Biochemist: The target is a Staphylococcus precorrin-2 dehydrogenase, possibly just one domain of it: MIPLMFDISDKQVVVIGGGKVAERRVQTLAQYTKHILVISPTLTDVLQKLFENSVIKWCKREFQVADVQTASLIIVATNDSATNKQVLEAKPHHALVNYAEDVTAGDIAFPSILQRGKLTLSVSTQGASPRTHFSNTTRIS

The starting binder is a nanobody, numbered sequentially along its chain: QVQLVESGGGLVQAGGSLRLSCAASGSTSNIFSMGWYRQAPGKQRELVAAISSIGNINYADSVKGRFTLSRDNAKNTVYLQMNSLKPEDTAVYYCNVTSPRVYWGQGTQVTVSS

Modelled complex:
Amino acid sequence: MIPLMFDISDKQVVVIGGGKVAERRVQTLAQYTKHILVISPTLTDVLQKLFENSVIKWCKREFQVADVQTASLIIVATNDSATNKQVLEAKPHHALVNYAEDVTAGDIAFPSILQRGKLTLSVSTQGASPRTHFSNTTRIS
Amino acid sequence: QVQLVESGGGLVQAGGSLRLSCAASGSTSNIFSMGWYRQAPGKQRELVAAISSIGNINYADSVKGRFTLSRDNAKNTVYLQMNSLKPEDTAVYYCNVTSPRVYWGQGTQVTVSS
Repeated sequence: MIPLMFDISDKQVVVIGGGKVAERRVQTLAQYTKHILVISPTLTDVLQKLFENSVIKWCKREFQVADVQTASLIIVATNDSATNKQVLEAKPHHALVNYAEDVTAGDIAFPSILQRGKLTLSVSTQGASPRTHFSNTTRIS
Repeated sequence: QVQLVESGGGLVQAGGSLRLSCAASGSTSNIFSMGWYRQAPGKQRELVAAISSIGNINYADSVKGRFTLSRDNAKNTVYLQMNSLKPEDTAVYYCNVTSPRVYWGQGTQVTVSS
């Protein structure tokens, strides 16, 4: 994978899932776009507050194939193989997919990000342990 | 952890104005939203206004056109300008910050007399 800066400010983002994995992805994405739709029957407490504060939109139900049709970026924050297959088959050709539990299965990956003023640092370990990944990045600041 | 300092509440006549302030300090590098909720006696706490980290603002329908939320990013401070106040606006107003956990201020009383 090549590291890129991707401007999502005007892109529709669809997040499938409402657990802790979805929460981490949304917290990163919400700093770069207001166009986040989360599709899940339930949300974590943090995601619920973000919905109440209109940081995200929430569709309170299970995922349906039509949900990805307007997406430019799709975050699959579940580890359900049936959902993964449905997204791959149904997504628009131009839409990019991240499978949060298996970064090698999708089109894009989320590195660890450290920001200091206008400086952005990103670190990726190609799917190594998230704890090791975050430990290394937190020592830079 | 985040500390919130609220100010600006008080007693005001109907049709008057107040300005609330909430300053966030501590672990503030990852603020995702800041805003205000209110709670009248015997009622549920309800959203008044919130601003996202990228500046998107949401208002409750009951305050649109009367209240204005603004943020000073350098100070991690939000201000709620409350104009054309009504007795129905009487409540304890709570600052709310998500960073990344949810934090609440101690509350400030706003009382609007008729």

Where does it sit?

Structural biologist: On a mostly helical patch spanning target residues Glu23 to Lys34 and Asp45 to Val55. The nanobody uses all three CDRs, plus framework Tyr37 and Trp104. Every structure and outcome here is computed, with nothing measured in a lab. Each mutant is compared with the template, meaning the best design so far.

Biochemist: Take Phe32Ser with Asn58His. In CDR1, Phe32 packs against target Gln27 and Gln31; in CDR2, Asn58 hydrogen-bonds to target Ser54. Would I regret ordering this mutant?

Structural biologist: Probably; predicted binding gets worse, and no reliable pose emerges. Serine gives up most of the ring's packing surface, but either substitution could be responsible.

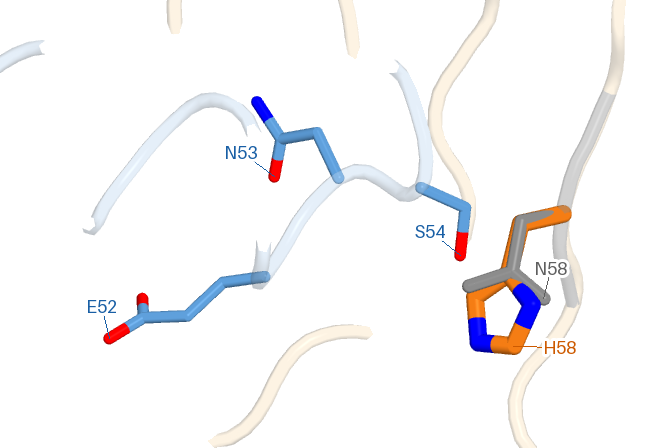
Asn58His overlaid on the template's pose near target Glu52, Asn53 and Ser54, with the old side chain gray, the new one orange and target residues blue. Here and below, any dashes link polar atoms that lie close in one sampled model; the text follows the consensus of the predictions, so the two can differ.

Biochemist: Asn56 in CDR2 only grazes target Lys34 and Ser54. Is Asn56Lys harmful or helpful?

Structural biologist: Harmful, the prediction suggests, and the binder's placement becomes uncertain. A positive charge near target Lys34 may be repelled.

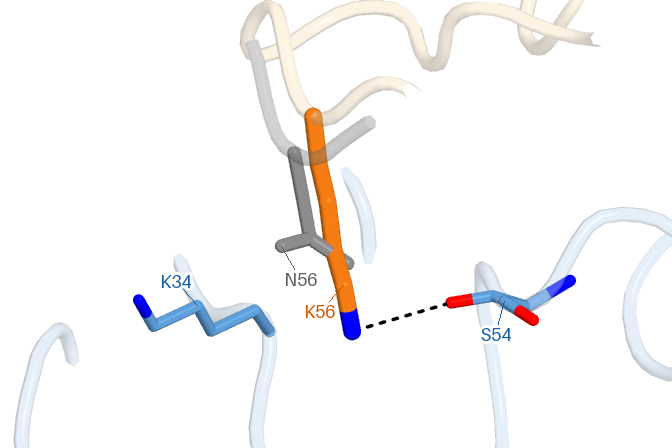
Asn56Lys beside target Lys34 and Ser54.

Biochemist: Ile54 in CDR2 rests on target Gln31, Thr33 and Lys34. How does Ile54Val compare with the template in affinity?

Structural biologist: It is predicted to fall short, with no dependable pose. Valine is one carbon smaller and perhaps cannot reach across all three residues.

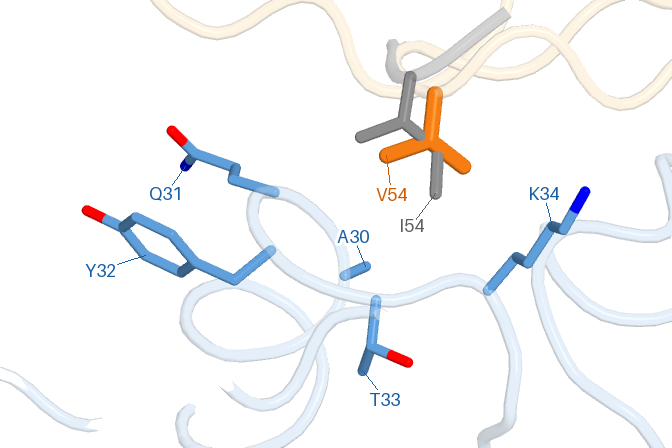
Ile54Val with target Ala30 through Lys34.

Biochemist: Phe32Val with Asn58Phe changes the residues contacting target Gln27, Gln31 and Ser54. I claim it binds about as well as the template. True or false?

Structural biologist: False; modelled binding is worse and the pose is unresolved. Valine may be too short, and phenylalanine's side chain cannot hydrogen-bond to target Ser54, but I can't separate the two.

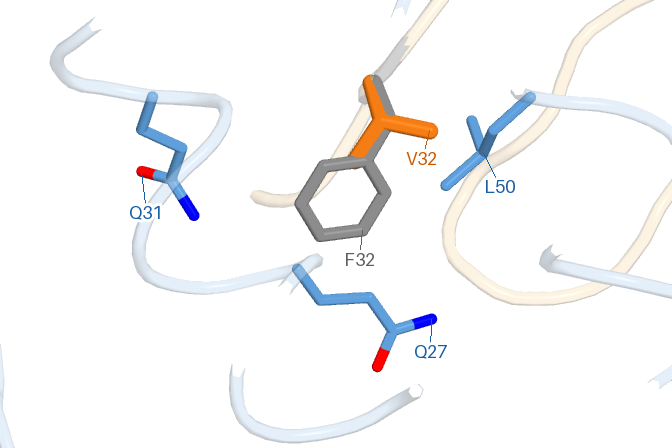
Phe32Val superimposed on the template's pose, with target Gln27, Gln31 and Leu50.

Biochemist: Phe32Leu also replaces the ring lying on target Gln27 and Gln31. It comes with Ser99Ala, at a CDR3 position with no steady contact. Stronger or weaker?

Structural biologist: Much stronger in the prediction, so this becomes the template. Leu32 packs on target Gln27 and Leu50, while Ala99 still has no consistent partner. Binder Ser53 gains hydrogen bonds to target Gln31 and the Ala30 backbone, and binder Pro100 now meets target Gln27. Leucine may fit between the helices better than a rigid ring, though neither substitution appears alone.

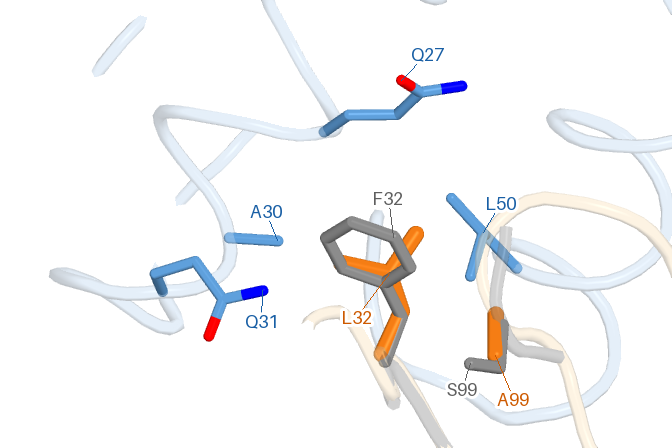
Phe32Leu and Ser99Ala with target Gln27, Ala30, Gln31 and Leu50.

Biochemist: Ser53Asn alters the CDR2 serine bonded to target Ala30 and Gln31. Is it predicted to be the better binder?

Structural biologist: No, far worse. The asparagine loses both bonds and merely brushes target Ala30, and binder Ile54 comes off target Gln31 and Thr33. New contacts from binder Ser33, Asn58 and Pro100 don't compensate. The larger side chain probably displaces CDR2.

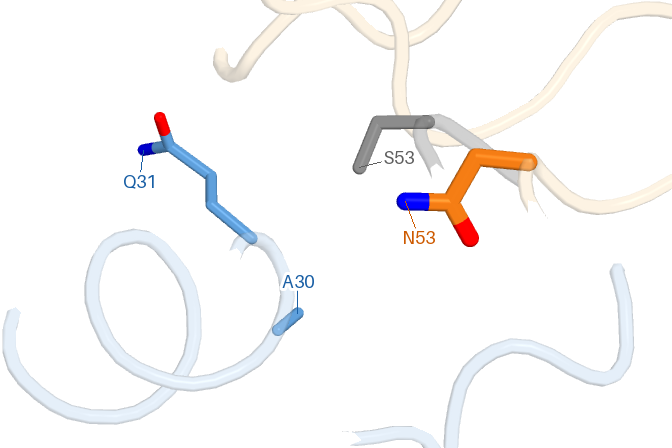
Ser53Asn beside target Ala30 and Gln31.

Biochemist: Ser33 in CDR1 hydrogen-bonds to target Asn53, and Asn56 lies lightly against target Lys34 and Ser54. Would I regret ordering Ser33Leu with Asn56Tyr?

Structural biologist: Probably; predicted binding drops sharply, leaving no trustworthy pose. Leucine removes a hydroxyl and adds bulk beside target Asn53, though the tyrosine could also be at fault.

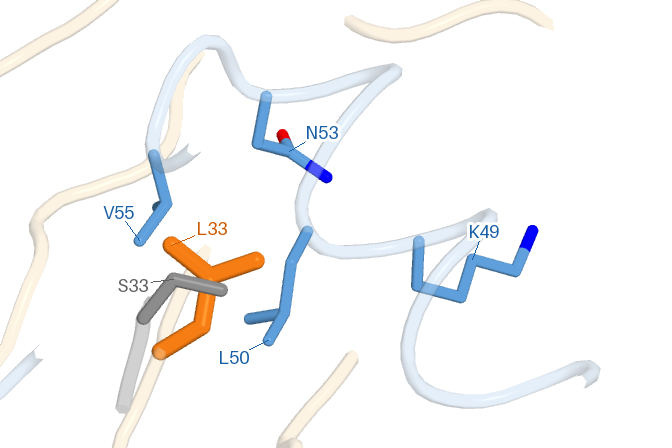
Ser33Leu with target Lys49, Leu50, Asn53 and Val55.

Biochemist: Ile54 covers target Gln31, Thr33 and Lys34, and Val102 in CDR3 packs on target Val46 and Lys49. Is Ile54Leu with Val102Ser harmful or helpful?

Structural biologist: Very harmful, as modelled, with no settled pose. Serine would strip a nonpolar contact from target Val46 and the stem of Lys49, but this pair alone can't assign blame.

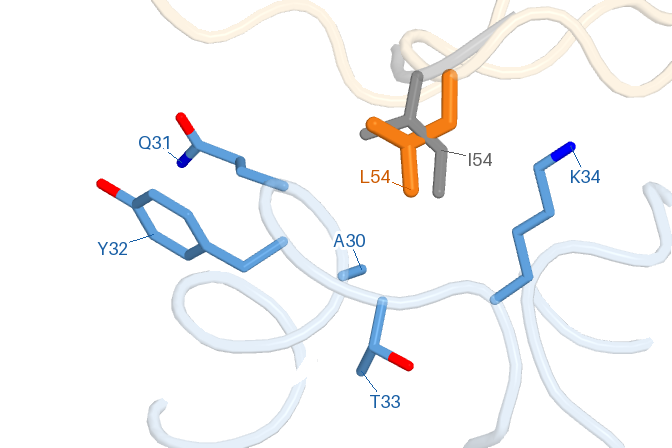
Ile54Leu with target Ala30 through Lys34.

Biochemist: Asn58 both packs on target Ser54 and hydrogen-bonds to it. How does Asn58Arg compare with the template?

Structural biologist: Its predicted affinity matches closely, so Asn58 stays. Arginine preserves both contacts and adds a hydrogen bond to the target Glu52 backbone. The cost of ordering a long, flexible side chain may cancel that gain.

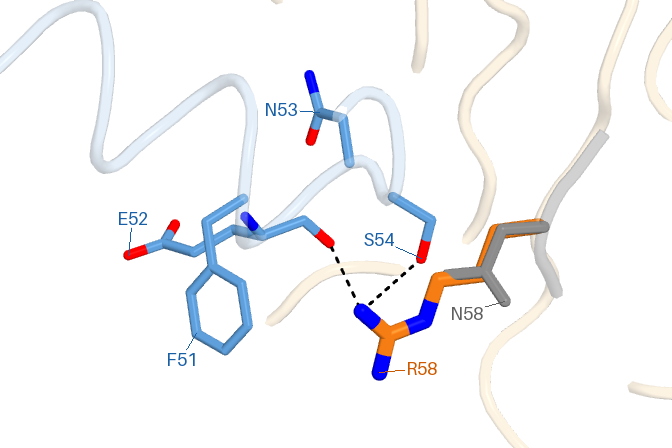
Asn58Arg with target Phe51, Glu52, Asn53 and Ser54.

Biochemist: Ser52 in CDR2 just reaches target Val55. Suppose I claim that Ser52Ile leaves binding about equal. True or false?

Structural biologist: False; computed binding is far worse. Ile52 does pack on target Val55, and binder Ser33 on target Asn53, but binder Ser53 loses its bond to target Gln31. The branched bulk may shift the loop, making the new packing a poor trade.

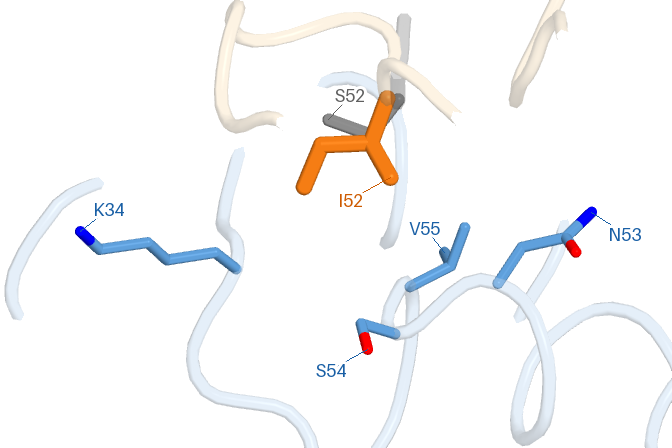
Ser52Ile with target Lys34, Asn53, Ser54 and Val55.

Biochemist: Asn30 in CDR1 skims target Gln31, while Ile54 sits on target Gln31, Thr33 and Lys34. Is Asn30Glu with Ile54Tyr stronger or weaker?

Structural biologist: Much weaker by prediction, and it finds no convincing pose. Tyrosine may be too large for that spot, although the added charge could contribute.

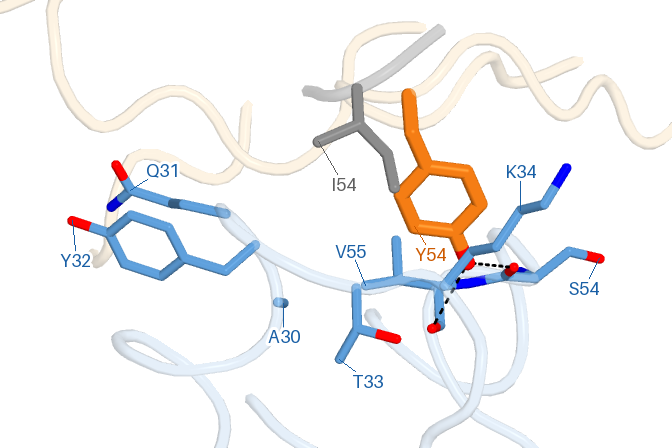
Ile54Tyr with target Ala30 through Lys34, Ser54 and Val55.

Biochemist: Ile31 in CDR1 has only slight contact with target Gln31, and Asn58 bonds to target Ser54. Is Ile31Gln with Asn58Val predicted to bind better?

Structural biologist: No, much worse, with the docking left uncertain. Valine cannot make the side-chain hydrogen bond that asparagine and arginine can. Ile31 might also support its own loop, so the cause stays open.

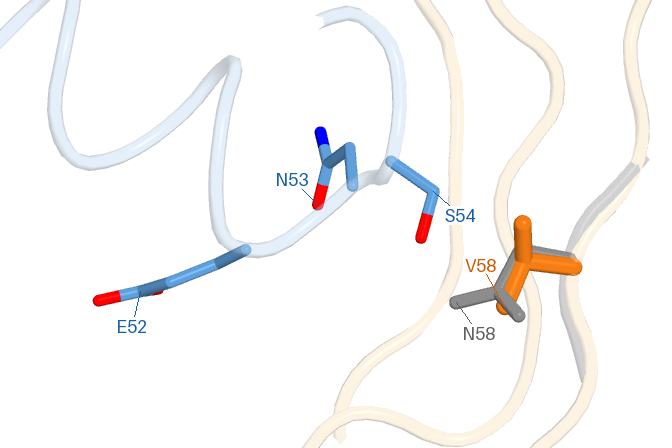
Asn58Val laid onto the template's pose near target Glu52, Asn53 and Ser54.

Biochemist: Consider Ile54Leu with Pro100Leu. Ile54 contacts target Gln31, Thr33 and Lys34, and Pro100 in CDR3 packs on target Gln27. Would I regret ordering it?

Structural biologist: No, predicted binding improves, and this is the new template. Leu54 keeps all three partners, while Leu100 only grazes target Glu23, Gln27 and Val46. Binder Leu32 adds packing on target Ala30, and the binder's Ala99 backbone bonds to target Gln27, although binder Ser53 loses both hydrogen bonds. Removing proline may let CDR3 settle differently, but the credit belongs to the pair. Since leucine is acceptable at 54 here, Val102Ser looks the likelier cause of the earlier loss.

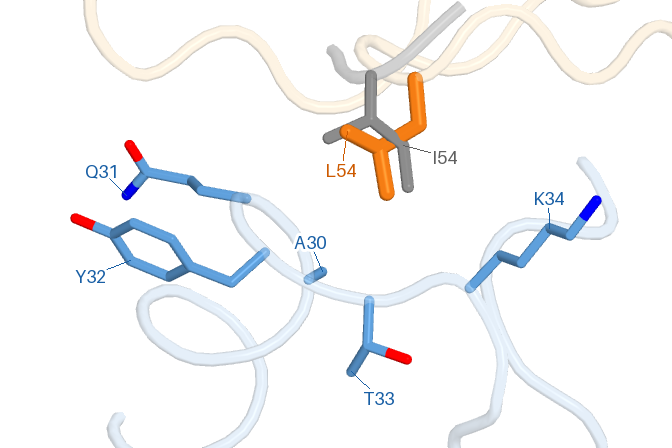
Ile54Leu against target Ala30 through Lys34.

Biochemist: Leu100 makes only those glancing contacts with target Glu23, Gln27 and Val46. Is Leu100Val harmful or helpful?

Structural biologist: Neither, according to the prediction, so Leu100 remains. Valine brushes the same three residues, suggesting that the exact shape of this side chain matters little.

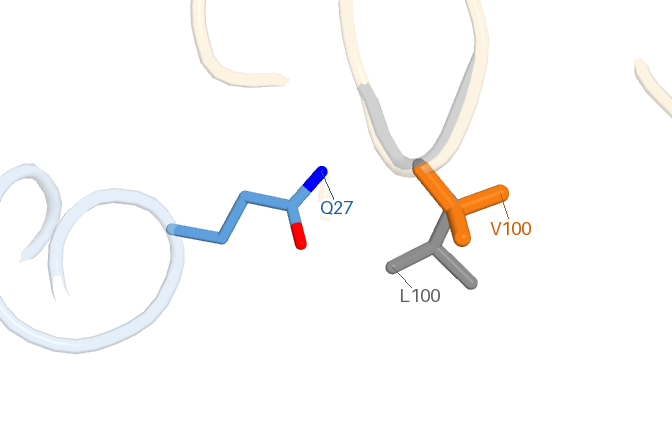
Leu100Val beside target Gln27.

Biochemist: Thr98 in CDR3 packs on target Lys49 and Leu50. How does Thr98Val compare with the template in affinity?

Structural biologist: It is predicted to outperform the template and takes its place. Val98 packs on target Leu50, though no longer on Lys49. Swapping a hydroxyl for a methyl keeps the shape and probably suits the nonpolar leucine better.

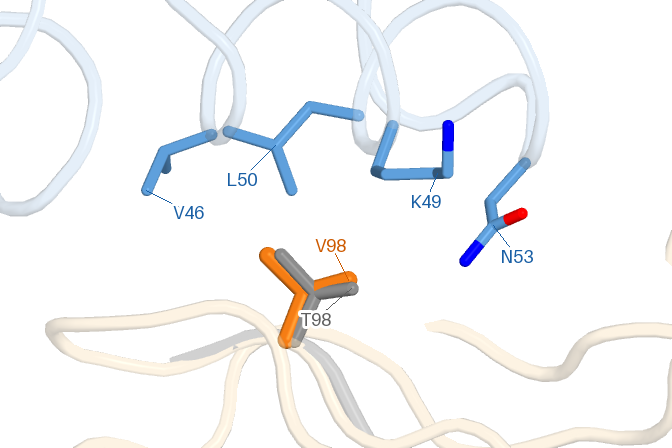
Thr98Val with target Val46, Lys49, Leu50 and Asn53.

Biochemist: Ser33 hydrogen-bonds to target Asn53, and the Ala99 backbone to target Gln27. My claim is that Ser33Phe with Ala99Gln binds about as well as the template. True or false?

Structural biologist: False; predicted binding is far worse, and no clear pose forms. Glutamine could still offer a backbone bond, whereas phenylalanine has no hydroxyl and may crowd target Asn53. That echoes Ser33Leu, but both mutants carry a second substitution.

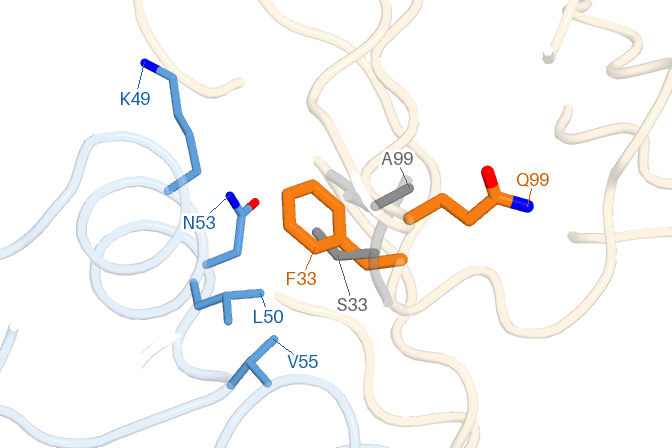
Ser33Phe with target Lys49, Leu50, Asn53 and Val55.

Biochemist: Ser52 is still only just touching target Val55. Is Ser52Asp stronger or weaker?

Structural biologist: Neither; it is modelled about on par, and the template keeps serine. Aspartate makes the same faint contact. Given the isoleucine result, this position seems to accept small polar residues more readily than branched, nonpolar bulk.

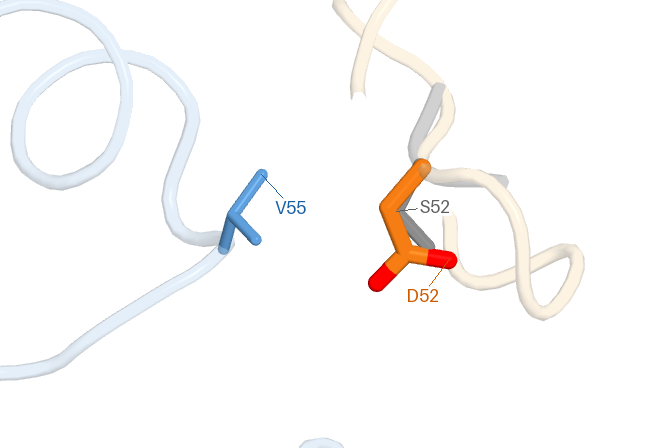
Ser52Asp beside target Val55.

Biochemist: Which design comes out best overall?

Structural biologist: The one carrying Phe32Leu, Ile54Leu, Thr98Val, Ser99Ala and Pro100Leu. It has a confidently modelled interface and is predicted to bind far better than the start: QVQLVESGGGLVQAGGSLRLSCAASGSTSNILSMGWYRQAPGKQRELVAAISSLGNINYADSVKGRFTLSRDNAKNTVYLQMNSLKPEDTAVYYCNVVALRVYWGQGTQVTVSS

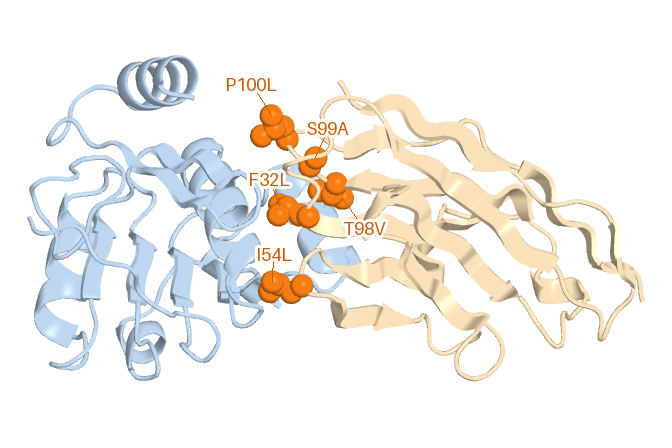
The final complex, with the target pale blue, the binder pale orange and the side chains that differ from the start as orange spheres.

Biochemist: So what does this target want from a binder?

Structural biologist: The predictions favor medium-sized aliphatic side chains around a polar center. Binder Leu32 packs on target Gln27, Ala30 and Leu50, with Val98 also on that leucine. Binder Leu54 covers target Gln31, Thr33 and Lys34. Binder Val102 lies on target Asp45, Val46 and Lys49, and Trp104 on the same lysine.

At the center, target Asn53 hydrogen-bonds with binder Ser33, Tyr37 and Asn96 and packs against Ala50, although those last three are never varied. Binder Tyr37 also bonds to target Glu52, and the Ala99 backbone to target Gln27. Binder position 58 seems to need a hydrogen-bonding partner for target Ser54, with asparagine or arginine serving equally. Position 100 takes leucine or valine, and 52 takes serine or aspartate.

Single substitutions in the binder argue against isoleucine at 52, asparagine at 53, valine at 54 and lysine at 56. Less certainly, because the evidence comes from pairs, the predictions disfavor bulk at 33, serine or valine at 32, tyrosine at 54, nonpolar residues at 58 and serine at 102.